Client: A glutamate on a helix of this Bacillus YolD-like family protein sits amid a largely hydrophobic site, and I have a nanobody modelled against it.

The target: MKFILPEHNEALRQLHLAKKIERLVLSPEQLEEFEYTIATAMSEDLALNFDLFDNRFVREITGKVGYVDHLRKEFKVKDDRGDTNFIRFADILNVKTP

The starting nanobody: EVQLVESGGGLVQPGGSLRLSCAASGFLSMLSQLSWVRQAPGKGLEWVSYIQGVNNEINYADSVKGRFTISRDNSKNTLYLQMNSLRAEDTASYYCAREGLFQDNRVVWGQGTLVTVSS

Consultant: That is target E35, numbering each chain sequentially. Nanobody S29, S32 and the L101 backbone hydrogen-bond to it, R98 forms a salt bridge with it, and F102 lies against the hydrophobic surface alongside. All structures and binding effects here are computed, so however plausible, they remain unmeasured predictions.

Client: Does E57T/R106F improve binding?

Consultant: No, it's predicted to be roughly neutral, so the starting design remains the baseline. CDR2 position 57 makes no lasting contact either way, and CDR3 position 106 loses only a glancing touch on target P28.

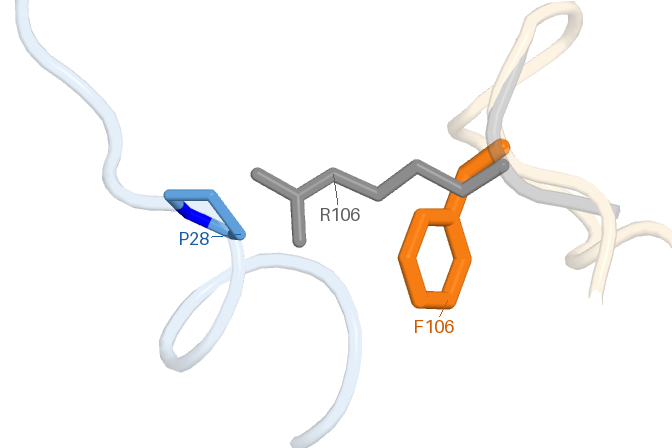
R106F beside target P28, with the old side chain gray, the new one orange and target residues blue. These views use one predicted model apiece and draw its polar contacts as dashes; some don't hold up in repeat predictions, and the text doesn't count them.

Client: After Q52F/Q103L, how well does it bind?

Consultant: Probably better, and this candidate becomes the baseline. In CDR2, F52 keeps target H70 and adds V68. In CDR3, L103 gives up a hydrogen bond to target E32 but packs against P28, L31 and E32. The pose shifts, bringing nanobody L31 and L101 onto target V68 and letting E57 hydrogen-bond to H70. Burying more nonpolar surface may explain the gain.

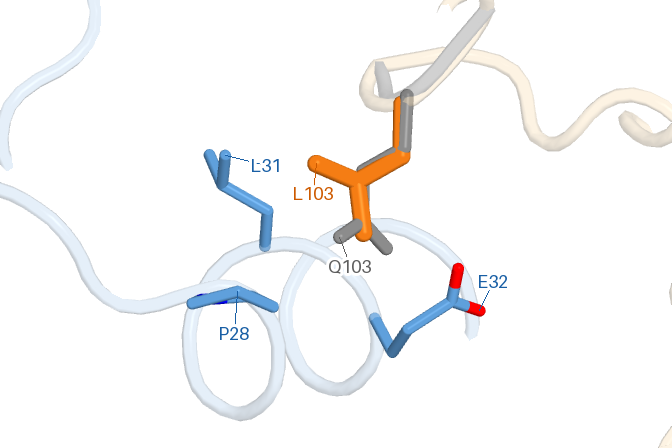
Q103L with target P28, L31 and E32.

Client: Does F52D/R106Y disrupt association?

Consultant: Yes, severely, in the prediction. D52 hydrogen-bonds to target H70 but abandons V68, and Y106 leaves target P28. The nanobody shifts, and its L101 also loses V68. A carboxylate seems a poor substitute for a ring on this patch, though either mutation could contribute.

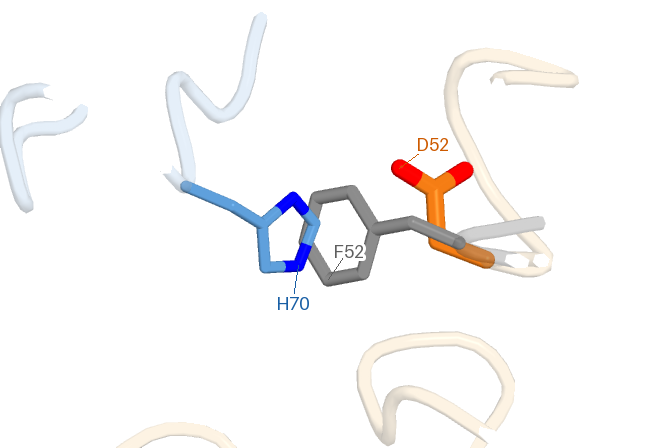
F52D near target H70, with the old binder laid onto the new pose.

Client: Does M30S/V54I improve binding?

Consultant: Yes, it's predicted to, and both mutations join the baseline. CDR1 position 30 has no steady contact before or after. In CDR2, I54 keeps target V68 and reaches M42, so its extra carbon may improve the fit, although the two effects aren't separated.

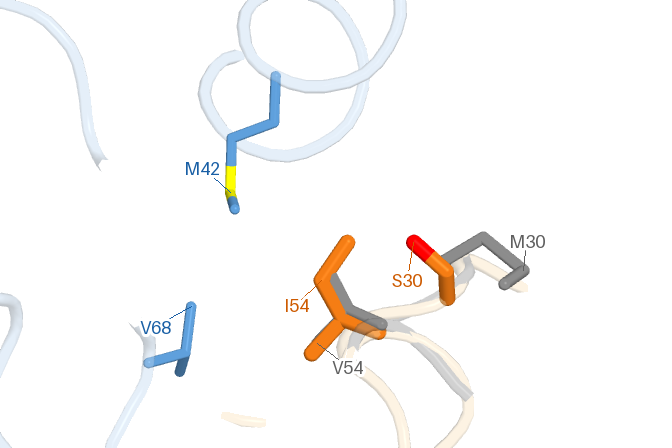
V54I and M30S, with target M42 and V68.

Client: How well does it bind after E57I/L101I?

Consultant: Probably less well. I57 still rests on target H70 but cannot hydrogen-bond to it. In CDR3, I101 keeps target E35, F75 and F89 but loses V68, perhaps because isoleucine branches closer to the backbone than leucine.

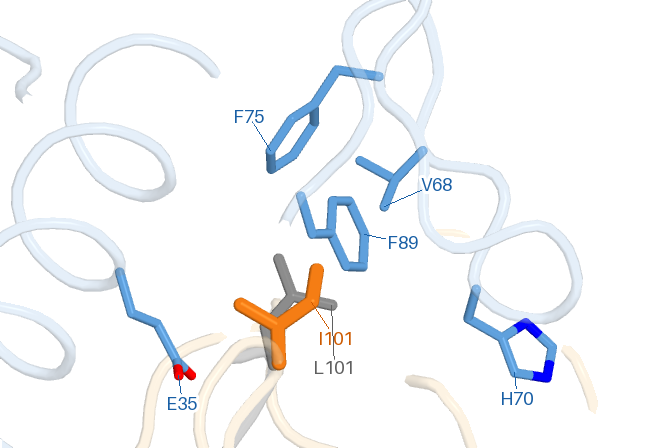
L101I among target E35, V68, H70, F75 and F89.

Client: Does I54V/L101F disrupt association?

Consultant: Yes, the predicted loss is large. V54 still touches target M42 and V68, and F101 retains leucine's partners, but nanobody S32 loses its backbone hydrogen bond to target E35. The bulkier ring may be nudging CDR1 out of place.

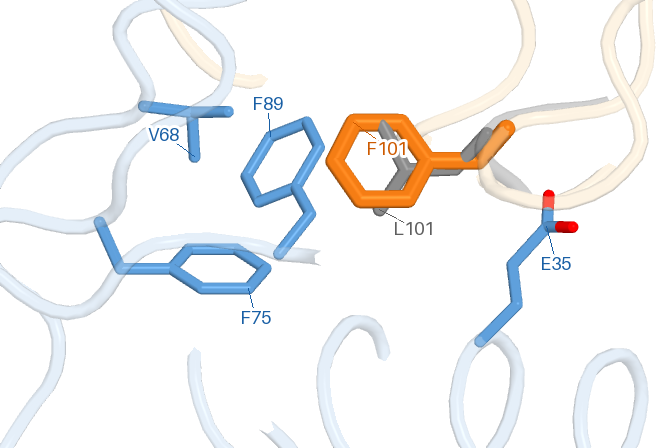
L101F with target E35, V68, F75 and F89, the old binder laid onto the new pose.

Client: Does S32M/F102W improve binding?

Consultant: No, predicted binding is far worse, with no reliable placement of the nanobody. Methionine lacks the hydroxyl that S32 offers target E35. Tryptophan may also be too large for the space F102 fills among target L31, F34, I38, F75, F89 and I92.

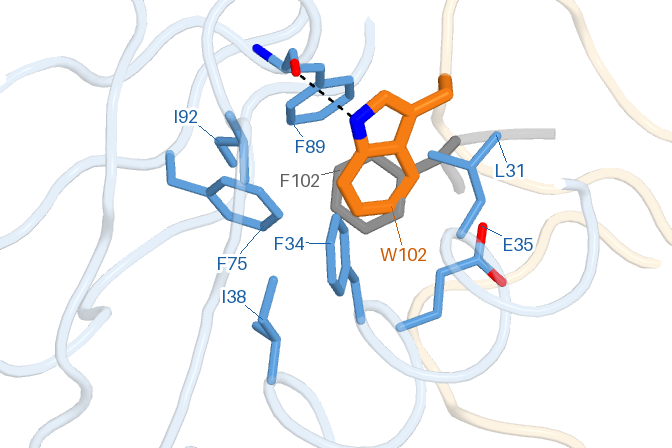
F102W with target L31, F34, E35, I38, F75, F89 and I92.

Client: After I54D/R98N, how does it bind?

Consultant: Probably far less well. D54 leaves target M42 and V68 to hydrogen-bond with H70. N98, uncharged and shorter than arginine, loses the salt bridges to target E32 and E35, and nanobody S32's backbone bond to E35 goes too. The new polar contact apparently cannot cover those losses.

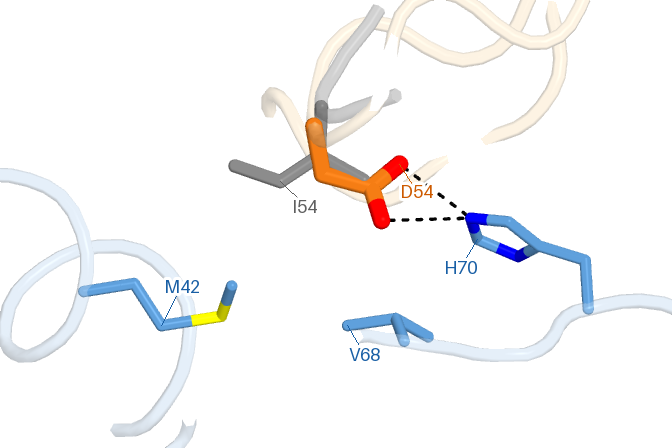
I54D with target M42, V68 and H70.

Client: Does F102D/R106M disrupt association?

Consultant: Yes, it's expected to be badly disrupted, and no dependable pose emerges. R106 only grazes target P28, so I suspect position 102, where a small charged group replaces a ring in hydrophobic surroundings next to the acidic target E35.

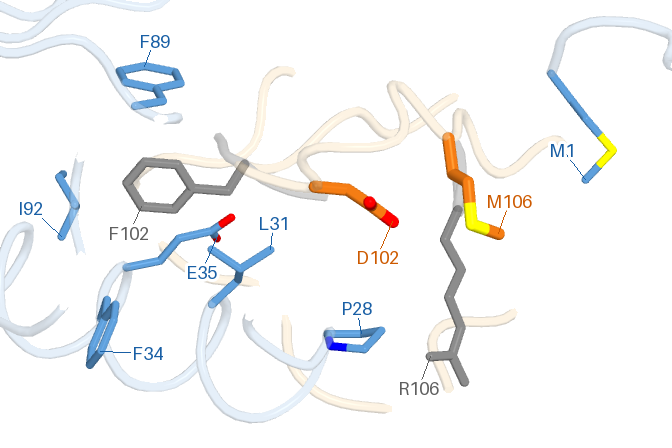
F102D and R106M, with target residues including P28, L31, F34, E35, F89 and I92.

Client: Does S29K/D104W improve binding?

Consultant: No, it's predicted to be much worse, and the pose becomes uncertain. S29 in CDR1 hydrogen-bonds to target E35, while D104 in CDR3 pairs with target K73. Tryptophan cannot form that salt bridge, and lysine, despite its complementary charge, may be too long for serine's place.

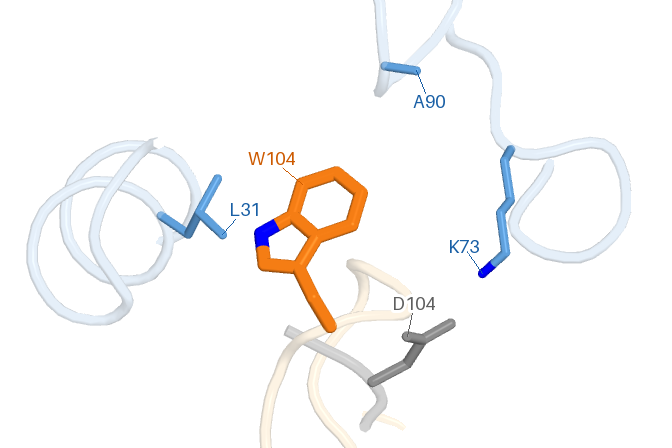
D104W near target L31, K73 and A90, the variant laid onto the earlier design's pose.

Client: How well does it bind after F52L/L103Q?

Consultant: Probably less well. Q103 hydrogen-bonds to target E32 and the P28 backbone, but L52 keeps only target H70. Nanobody L31 and I54 also lose target V68, and E57 loses its bond to H70. This suggests that packing around V68 outweighs the added hydrogen bonds.

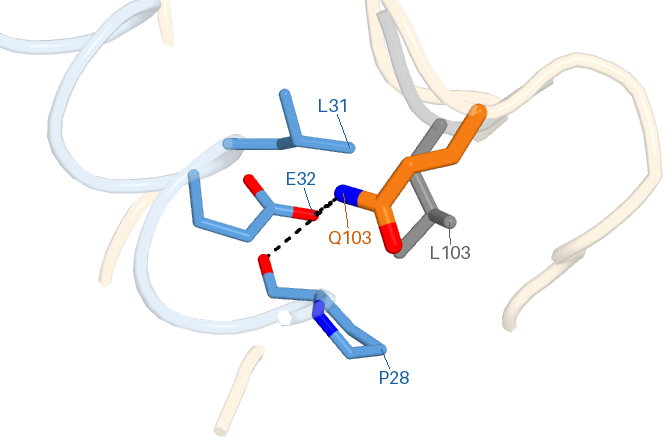
L103Q with target P28, L31 and E32.

Client: Does E57I/N105Y disrupt association?

Consultant: No, association is predicted to improve, and this candidate is the new baseline. I57 packs against target H70 without glutamate's hydrogen bond, while Y105 in CDR3 brushes target P28 and L31, where asparagine has no stable contact. Those modest changes don't fully explain the gain, but they make L101I the likelier culprit in the earlier E57I/L101I candidate.

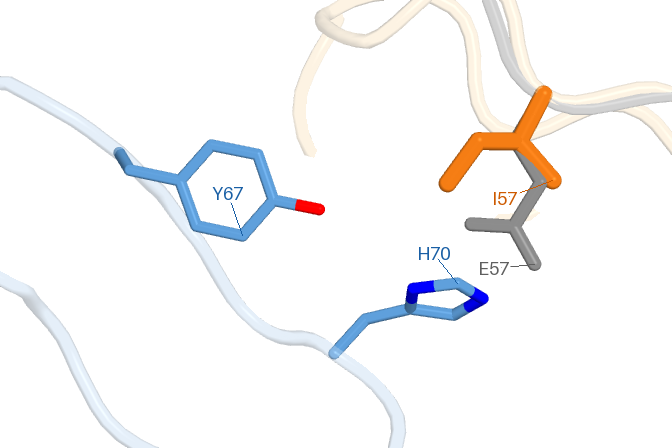
E57I near target Y67 and H70, with the old binder laid onto the new pose.

Client: Does N55Y/L101I improve binding?

Consultant: No, predicted binding is far worse. In CDR2, Y55 keeps the hydrogen bond to the target V68 backbone and adds packing there, but loses asparagine's hydrogen bond to target Y67. I101 slips away from target V68 and F75, again suggesting that leucine fits better.

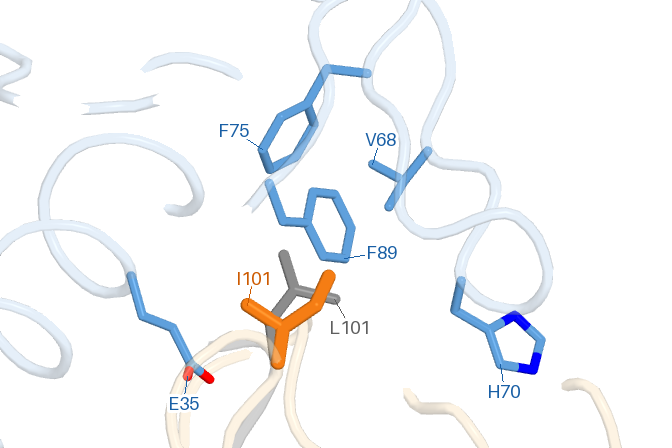
L101I among target E35, V68, H70, F75 and F89.

Client: After N55Y/V107T, how well does it bind?

Consultant: Probably much less well. Y55 again gives up the hydrogen bond to target Y67, and the pose shifts. CDR3 position 107 stays clear of the target with either side chain, so tyrosine is the stronger suspect. Asparagine's compact amide seems better suited to this target strand.

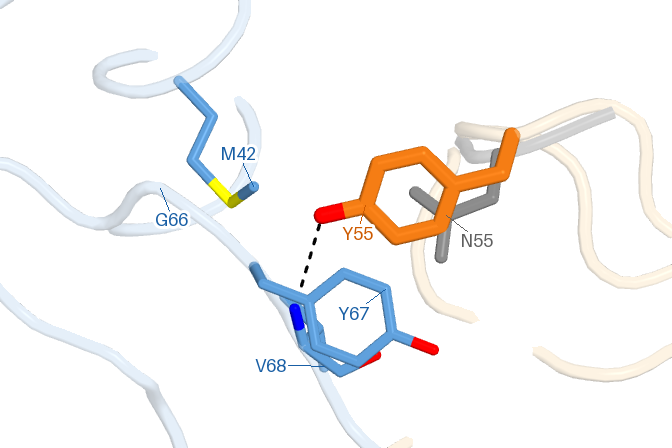
N55Y with target M42, G66, Y67 and V68, the old binder laid onto the new pose.

Client: Does G100R/L101F disrupt association?

Consultant: Yes, heavily, according to the prediction, which finds no convincing pose. G100 in CDR3 skims target E32 and E35. Arginine looks attractive there by charge, but it may not fit, and F101 adds bulk next door. Either could be responsible.

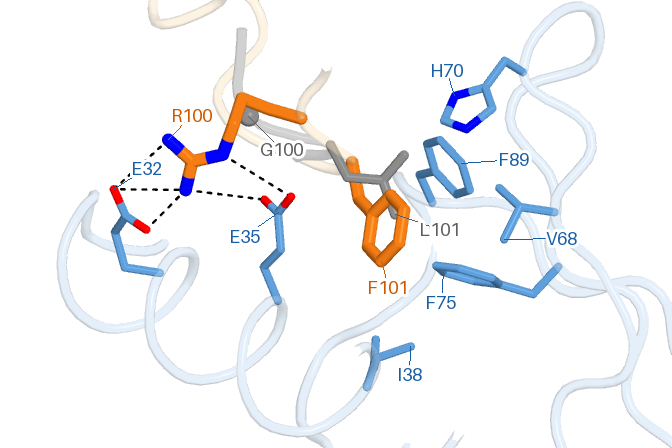
L101F and G100R, with target E32, E35, I38, V68, H70, F75 and F89.

Client: Does I57V/E99L improve binding?

Consultant: No, it's predicted to make binding worse. V57 still contacts target H70, and CDR3 position 99 has no steady target partner before or after. Nanobody L31 loses target V68, but the contacts give no clear cause.

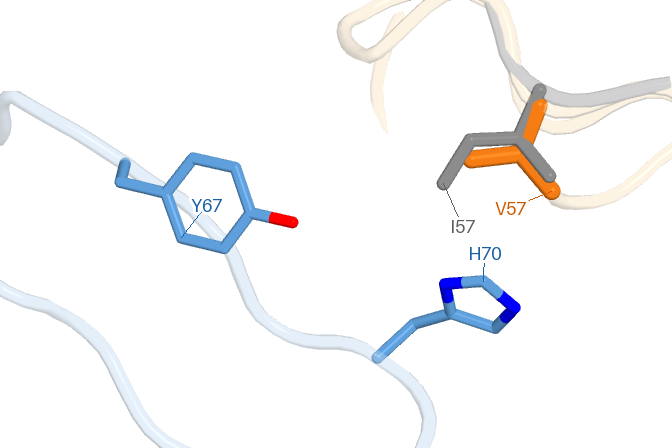
I57V near target Y67 and H70.

Client: Which design comes out best overall?

Consultant: The one carrying M30S/Q52F/V54I/E57I/Q103L/N105Y. It has a confidently modelled interface and is predicted to bind far better than the start.

Its sequence: EVQLVESGGGLVQPGGSLRLSCAASGFLSSLSQLSWVRQAPGKGLEWVSYIFGINNIINYADSVKGRFTISRDNSKNTLYLQMNSLRAEDTASYYCAREGLFLDYRVVWGQGTLVTVSS

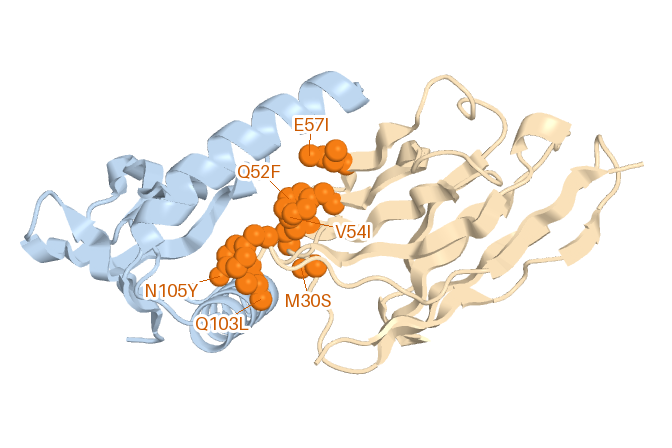
The final complex, with the target pale blue, the binder pale orange and side chains differing from the start as orange spheres.

Client: So what does this target want from a binder?

Consultant: The predictions favor a polar network around target E35, with well-fitted hydrophobic side chains beside it. That means small hydroxyl-bearing residues at nanobody positions 29 and 32, arginine at 98 for target E32 and E35, and aspartate at 104 for target K73. Leucine at 101 and phenylalanine at 102 cover the surface around target F75 and F89, with glycine preceding them.

In CDR2, they favor phenylalanine at 52 and isoleucine at 54 and 57 against target M42, V68 and H70, with asparagine at 55 hydrogen-bonding to the Y67–V68 strand. Leucine at 103 suits target P28 and L31, and tyrosine at 105 is compatible.

They argue against acidic residues at 52, 54 or 102, extra bulk at 29, 32, 55 or 100–102, isoleucine at 101, and giving up the salt bridges. Because the mutations come in pairs, each single-position preference remains an inference.